The target is a PTS sugar transporter subunit IIA from Wenzhouxiangella, possibly one domain of a longer protein; such subunits pass phosphate along during bacterial sugar uptake. The binder is a 63-residue minibinder. Every structure here is modelled and every verdict on binding is computed, not measured, so any of them may be wrong.

Target sequence: MHRRPAPVGLHRRSHRTGIARRRHARTGQSPGAGTVTGIILVTHDGLGEAIRLEAENILDRPVNVTTVAVKYRSGVEETLEALRLALAAGADKQGAVVLTDLPGATPHNLASQTADECGMPVVSGLNLPMLLKVINHAGTAPTELAELAARGGSQGIVRA

Starting binder sequence: SSHLSKEEKKQLRVEAYQQEDQEKLDELEEKGRSGEISEAEAEQRMKRVRRVVAVAIRAVRAE

Computed backbone of the complex, before any changes:
Amino acid sequence: MHRRPAPVGLHRRSHRTGIARRRHARTGQSPGAGTVTGIILVTHDGLGEAIRLEAENILDRPVNVTTVAVKYRSGVEETLEALRLALAAGADKQGAVVLTDLPGATPHNLASQTADECGMPVVSGLNLPMLLKVINHAGTAPTELAELAARGGSQGIVRA
Amino acid sequence: SSHLSKEEKKQLRVEAYQQEDQEKLDELEEKGRSGEISEAEAEQRMKRVRRVVAVAIRAVRAE
Repeated sequence: MHRRPAPVGLHRRSHRTGIARRRHARTGQSPGAGTVTGIILVTHDGLGEAIRLEAENILDRPVNVTTVAVKYRSGVEETLEALRLALAAGADKQGAVVLTDLPGATPHNLASQTADECGMPVVSGLNLPMLLKVINHAGTAPTELAELAARGGSQGIVRA
Repeated sequence: SSHLSKEEKKQLRVEAYQQEDQEKLDELEEKGRSGEISEAEAEQRMKRVRRVVAVAIRAVRAE
């Protein structure tokens, strides 16, 4: 007897073809039902946005990644508000992981002070391999996803 | 004075955070009652939401 699918009652509104091939992303077994971890980039200026846009180009689809730009001329108040909103969105999911660009710099310090206290891990050294790893594993719980992020970022540094 | 002090601006930010937080908590409670998400999942999300707001308020007050 094969397990499957489906509190079909359903998932969507209009109807036509059945895609209930189990719907790894659609039925109550899918990551979309509160099992998705939020992804937040906290970086100097537009660095996070640039990396997010390039990940979208590589994957050829939008990605659900929030960016918080830390600008030299912005007050800490503006940055904390953006970070609060991003962390609150993660709280409404499975939590979040925060990826920062440079350890010890202002973006990392602000993220560490707020996200760690919320129980949401912070990983520094953001690069494109790290982000792609995290996007592809967003169904993973925050602590494990942070480990994957660190590993993905390191594995993307290859000396030939 | 005739303009908001730094402390008065901070208090307005705290009150706005608390109001937005309460709106989200009410939404989550209703999702749990309606069965849109399980009551256990609603409670976990509410716990995370409350923690985020508490941390944010502390950060504003420390500015």

The starting design lays two helices against the target. On helix 1, Arg13 forms a salt bridge with the target's Glu77, Tyr17 hydrogen-bonds to Glu81, Glu20 pairs with Arg84, and Lys24 pairs with Asp92. On helix 2, Arg45, Arg48 and Arg51 reach backbone positions at Asp92, at Ala91 and Lys93, and at Glu117, while Arg58 pairs with Glu117. Between these polar contacts, Val49, Val52 and Val55 cover Ala91, Leu87, Ala88, Thr114 and Cys118. Each candidate below is compared with the running best, which at first is this design.

The first candidate carries one swap in helix 2, Arg51→Tyr, and is computed to be strongly unfavorable; the running best stands. Arg51 hydrogen-bonds to the backbone of Glu117 and rests against Cys118. The model finds no reliable placement for Tyr51. A likely reason is that tyrosine lacks arginine's positive charge in a spot beside acidic Glu117.

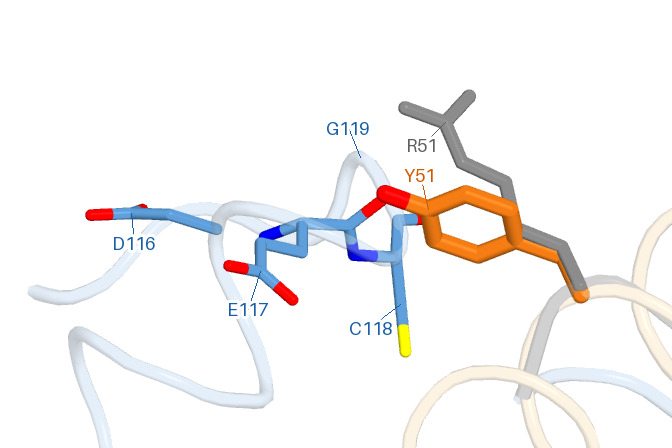
Arg51→Tyr near the target's Asp116, Glu117, Cys118 and Gly119 (blue), with the old side chain gray and the new one orange, laid onto the earlier pose. Here and below, any dashes link polar atoms that lie close in one sampled model; the description keeps to bonds found in a majority of the models.

The next candidate combines three helix 1 swaps, Arg13→Tyr/Tyr17→Phe/Glu20→Ser, and is predicted to impair binding, so it is set aside. The old residues offer salt bridges to Glu77 and Arg84 and a hydrogen bond to Glu81. The replacements carry no charge, and Phe17 has no hydroxyl, which plausibly costs polar pairing. The new pose is uncertain, and the three effects cannot be separated.

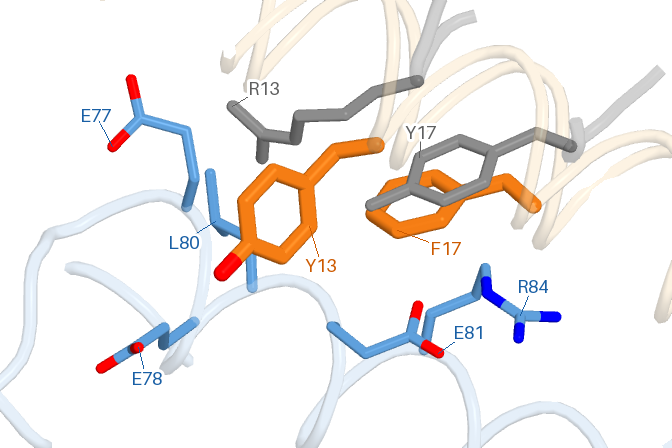
Arg13→Tyr and Tyr17→Phe beside the target's Glu77, Glu78, Leu80, Glu81 and Arg84.

With Arg48→Leu, in helix 2, the modelled interaction gets much weaker, and the running best is unchanged. Arg48 hydrogen-bonds to the backbone of Ala91 and Lys93 and lies along Ala91 and Gln94. Leucine is nonpolar and cannot make those hydrogen bonds, which probably explains the loss, although no dependable pose exists for the variant.

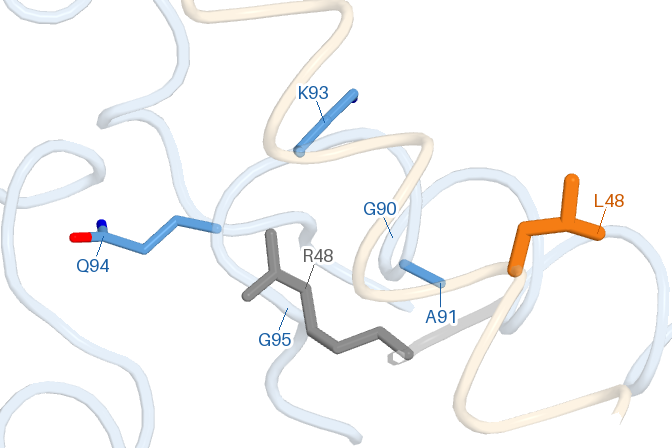
Arg48→Leu, laid onto the earlier pose, near the target's Gly90, Ala91, Lys93, Gln94 and Gly95.

Glu20→Arg/Arg48→Met/Arg58→Glu, one swap in helix 1 and two in helix 2, is far inferior by the score and is not kept. Glu20 and Arg58 start in salt bridges with Arg84 and Glu117; each swap would instead set like charges facing each other. Met48, like Leu48 before it, cannot replace arginine's hydrogen bonds. Any of the three could contribute, and the variant's pose is not trustworthy.

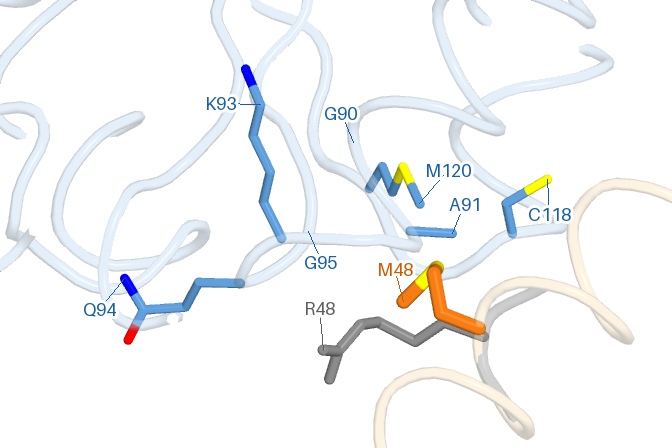
Arg48→Met, laid onto the earlier pose, near the target's Gly90, Ala91, Lys93, Gln94, Gly95, Cys118 and Met120.

Ser2→Asn/Val53→Phe/Ala56→Ile is predicted to improve binding, and all three swaps are carried forward. Residue 2, in the leading loop, touches nothing steadily before or after. In helix 2, Phe53 gains contact with Arg84, and Ile56 covers both Arg84 and Thr114 where Ala56 met only Arg84. Ala59 also reaches Leu80, though Val52 lets go of Ala88. The larger nonpolar side chains may simply cover more surface, but the swaps are not tested apart.

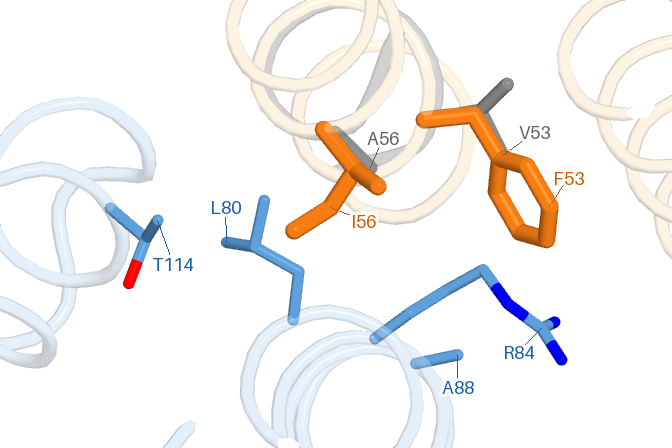
Val53→Phe and Ala56→Ile against the target's Leu80, Arg84, Ala88 and Thr114.

Gln19→Arg, on helix 1, is expected to be a stronger binder and becomes the running best. Neither side chain at position 19 holds a steady contact with the target. Elsewhere, Lys24 loses its packing on Asp92, and Glu63 is no longer close to the like-charged Glu77. These changes are mixed, and the contacts do not really explain the gain.

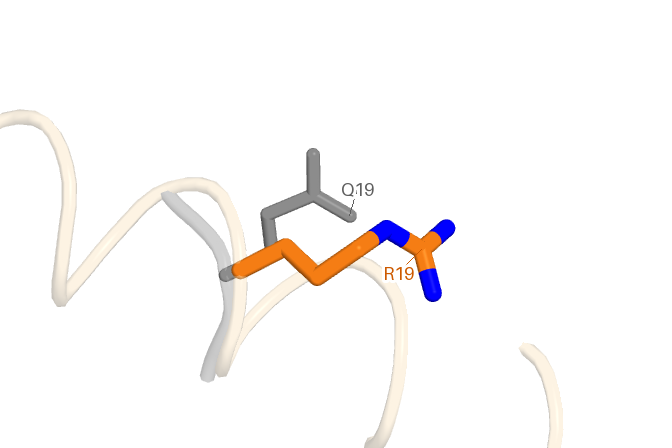
Gln19→Arg, with the old binder laid onto the new pose; no target residue is close enough to be drawn.

Arg33→Trp, at the end of helix 1, is computed to be favorable and is also carried forward. Arg33 has no steady partner, whereas Trp33 lies against the target's Arg16, where a broad aromatic ring can plausibly cover an arginine side chain. The pose shifts too: Arg13 leaves Glu77 and is now paired with Glu81, though close to like-charged Arg84; Tyr17 moves from Arg84 to Leu85; and Lys24 again packs against Asp92.

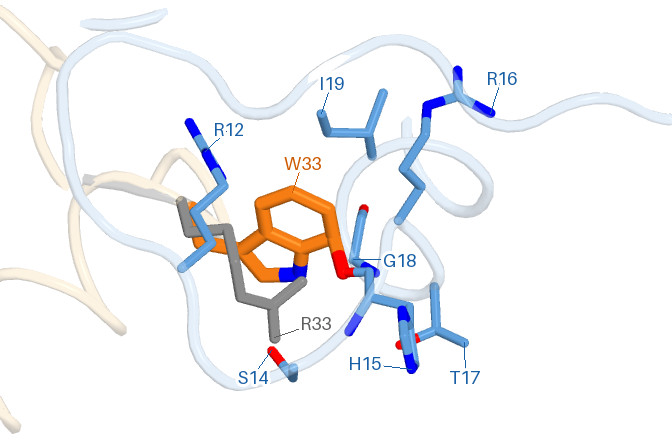
Arg33→Trp, with the old binder laid onto the new pose, near the target's Arg12, Ser14, His15, Arg16, Thr17, Gly18 and Ile19.

Arg13→Tyr/Glu29→Phe/Ile37→Leu is expected to be a much weaker binder, leaving the running best in place. Tyr13 still packs against Glu77 and Glu81, but being uncharged it cannot keep Arg13's salt bridge. Glu29 grazes Leu10 and His11, a touch that Phe29 does not retain, and position 37 is free of the target throughout. Lys24 and Leu28 also lose their packing on Asp92. The drop cannot be pinned on one swap.

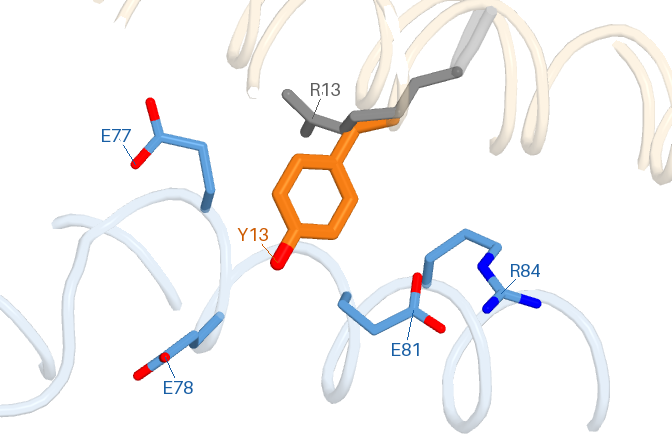
Arg13→Tyr beside the target's Glu77, Glu78, Glu81 and Arg84.

Glu20→Lys/Lys24→Asn/Glu39→Asp is strongly unfavorable by computation and goes no further. Lys24 both packs against Asp92 and forms a salt bridge with it; Asn24 keeps the packing but has no charge for the bridge. Glu20 only brushes Ala88 by now, and Lys20 finds no steady contact. Arg48 and Arg51 each lose a backbone hydrogen bond, at Ala91 and Asp116. Asn24 is a reasonable suspect, not a proven one.

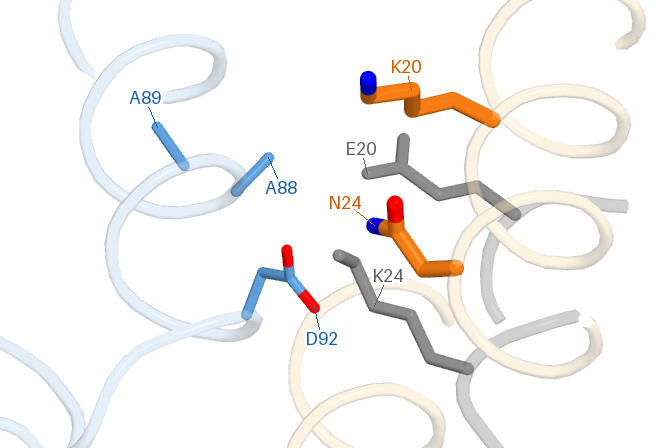
Glu20→Lys and Lys24→Asn near the target's Ala88, Ala89 and Asp92.

For Arg45→Glu, in helix 2, the modelled interaction becomes far weaker, and the swap is dropped. Arg45 hydrogen-bonds to the backbone of Asp92 and packs against Asp92 and Lys93. Glutamate reverses the charge beside an aspartate, so repulsion is the likely problem. No confident placement of Glu45 emerges.

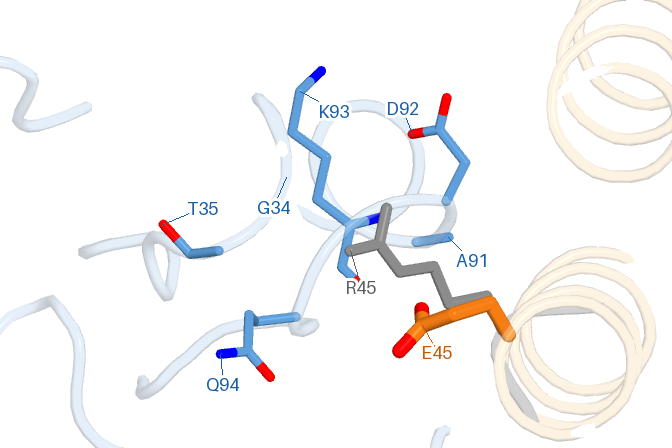
Arg45→Glu, laid onto the earlier pose, near the target's Gly34, Thr35, Ala91, Asp92, Lys93 and Gln94.

Gly35→Thr, in the loop joining the helices, is far inferior by the score, and glycine stays. Gly35 makes no steady contact, and Thr35 only grazes the target's Ala25. The pose shifts, returning Arg13 to Glu77 and Tyr17 to Arg84. These contacts do not account for so large a drop; lost flexibility in the loop is one possibility, since glycine is the least restricted residue.

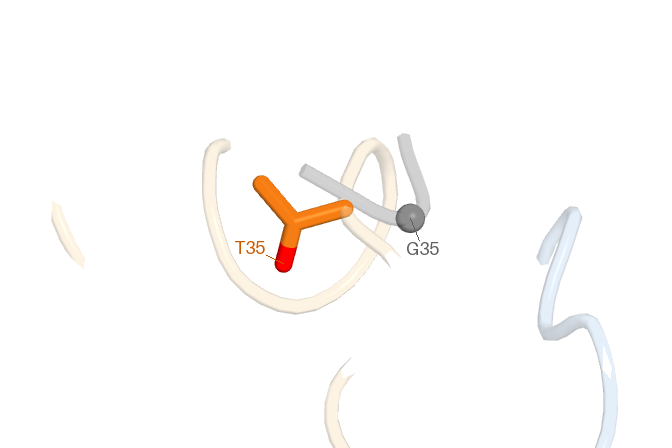
Gly35→Thr, with the old binder laid onto the new pose; no target residue is close enough to be drawn.

Glu43→Leu, in helix 2, leaves predicted binding about level, so the running best is retained. Neither side chain holds a steady contact. The pose moves somewhat, but even this change from charged to nonpolar matters little by the model.

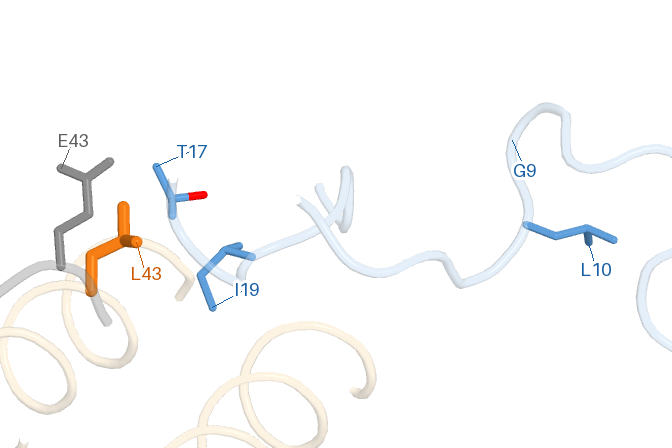
Glu43→Leu, with the target's Gly9, Leu10, Thr17 and Ile19 drawn.

Asp26→Gln/Ala42→Phe/Arg48→Glu is predicted to impair binding severely and is rejected. Positions 26 and 42 start without steady contacts, while Arg48 hydrogen-bonds to the backbone of Ala91 and Lys93 and also packs against Gln94, Gly95 and Met120. Glu48 reverses the charge there, a plausible cause given that Leu48 alone also fails. Still, the swaps come together and their pose is unreliable.

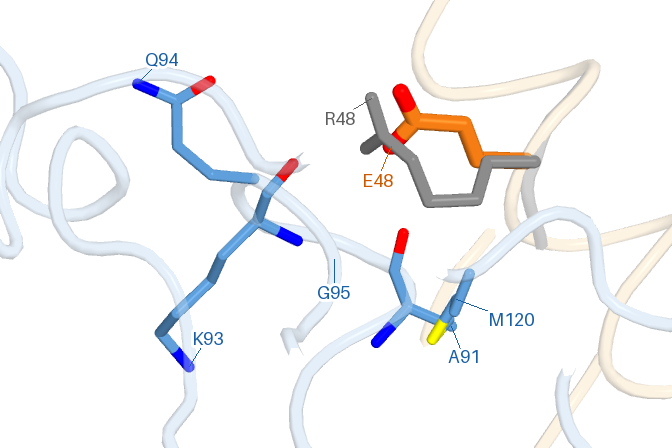
Arg48→Glu, laid onto the earlier pose, near the target's Ala91, Lys93, Gln94, Gly95 and Met120.

Trp33→Asp is computed to be unfavorable, and tryptophan remains. Asp33 loses the packing on the target's Arg16 and gains no steady contact, probably because it is too small to cover the same surface. Arg13 regains its salt bridge with Glu77 and Tyr17 returns to Arg84, yet the overall prediction still falls.

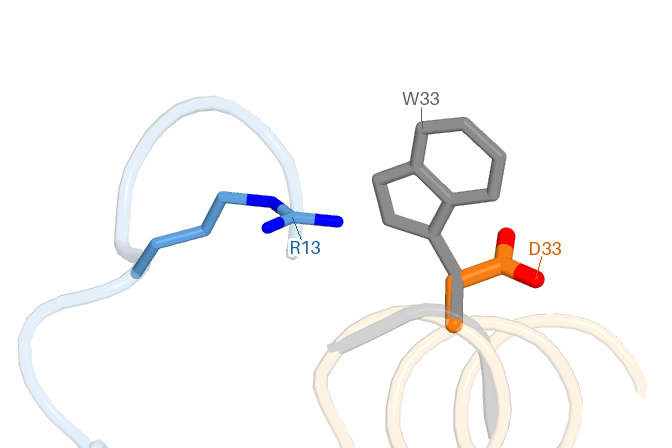
Trp33→Asp, with the old binder laid onto the new pose and the target's Arg13 drawn.

Glu39→Asp, in helix 2, scores much the same as the running best and is not adopted. The side chain is away from the target in both forms and keeps its negative charge. Arg48 gives up its packing on Gly95, apparently at little cost. This swap alone therefore seems unlikely to explain the earlier failure of the trio that included it.

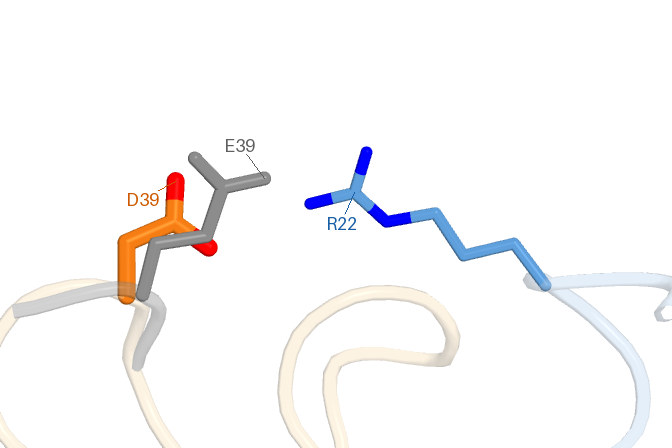
Glu39→Asp, with the old binder laid onto the new pose and the target's Arg22 drawn.

Tyr17→Arg/Glu30→Leu/Glu39→Leu is expected to be a far weaker binder and is discarded. Tyr17 hydrogen-bonds to Glu81 and packs against Glu81 and Leu85; Arg17 merely skims Leu85. Positions 30 and 39 have no steady contacts either way. The shifted pose also loses the salt bridges from Arg13 to Glu81 and from Glu63 to Arg84. Losing the tyrosine may matter most, but the trio leaves that open.

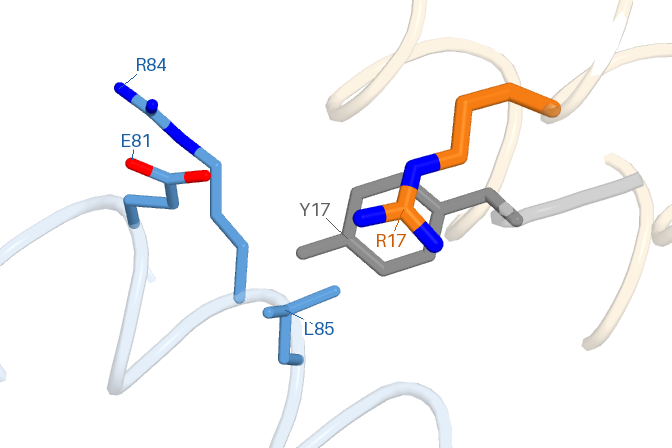
Tyr17→Arg beside the target's Glu81, Arg84 and Leu85.

Glu43→Asp makes no real difference to the computed interaction, and glutamate stays. Both residues are acidic and neither holds a steady contact. With Leu43 also neutral, the position appears tolerant.

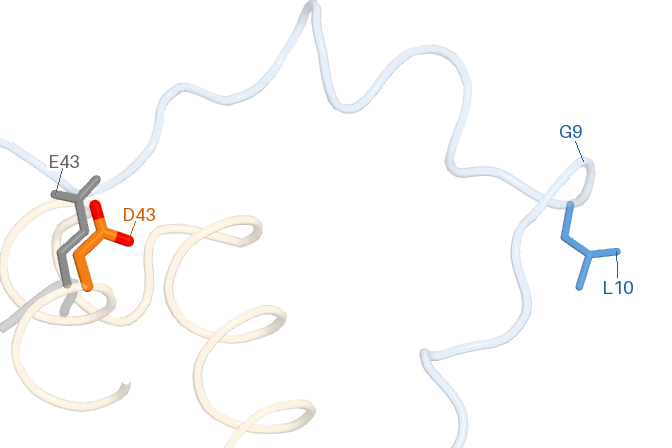
Glu43→Asp, with the target's Gly9 and Leu10 drawn.

Arg13→Asn/Lys24→Ser/Arg51→Leu is markedly inferior by the score, and the running best holds. Three positive charges vanish together: Arg13 and Lys24 pair with Glu81 and Asp92, and Arg51 hydrogen-bonds to the backbone of Asp116 and Glu117. Uncharged replacements cannot restore the salt bridges. No secure pose is available, nor can the blame be divided.

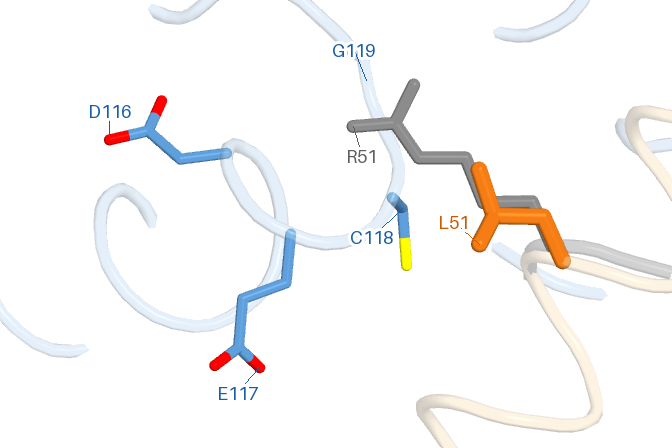
Arg51→Leu, laid onto the earlier pose, near the target's Asp116, Glu117, Cys118 and Gly119.

The overall best is the design carrying Ser2→Asn, Val53→Phe, Ala56→Ile, Gln19→Arg and Arg33→Trp, and it is expected to bind far more strongly than the starting design.

Final binder sequence: SNHLSKEEKKQLRVEAYQREDQEKLDELEEKGWSGEISEAEAEQRMKRVRRVFAVIIRAVRAE

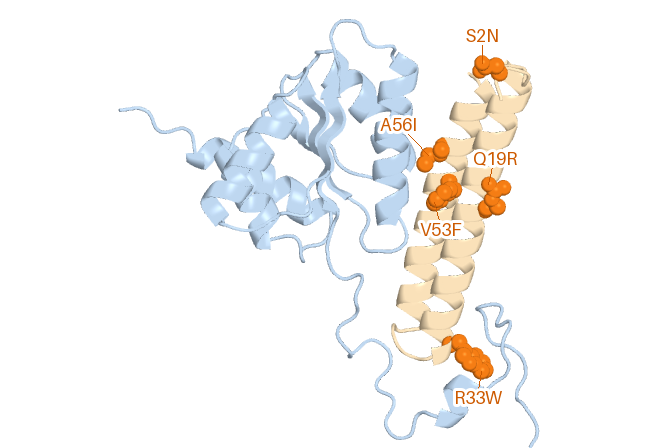
The whole final complex, with the target pale blue, the binder pale orange and the side chains that differ from the start shown as orange spheres.

The predictions favor a binder that meets this acidic, backbone-rich surface with positive charge. The clearest evidence lies in helix 2. Position 48 wants arginine, since leucine alone fails badly; position 51 also wants arginine, since tyrosine alone does; and position 45 should not be acidic beside Asp92. On helix 1, Arg13, Tyr17 and Lys24 appear worth keeping for their contacts with Glu81, Leu85 and Asp92, but they are tested only in combinations, so their separate worth is unsettled. Position 33 favors a large aromatic: tryptophan outscores both arginine and aspartate. Bulkier nonpolar residues at 53 and 56 suit the surface around Arg84, Ala88 and Thr114, with the credit shared among swaps made together. Arginine at 19 helps for reasons the contacts do not show. Gly35 is best left alone despite touching nothing, whereas position 43 accepts leucine or aspartate, and position 39 accepts aspartate. Above all, the predictions advise against removing or reversing the charges that hold helix 2 in place.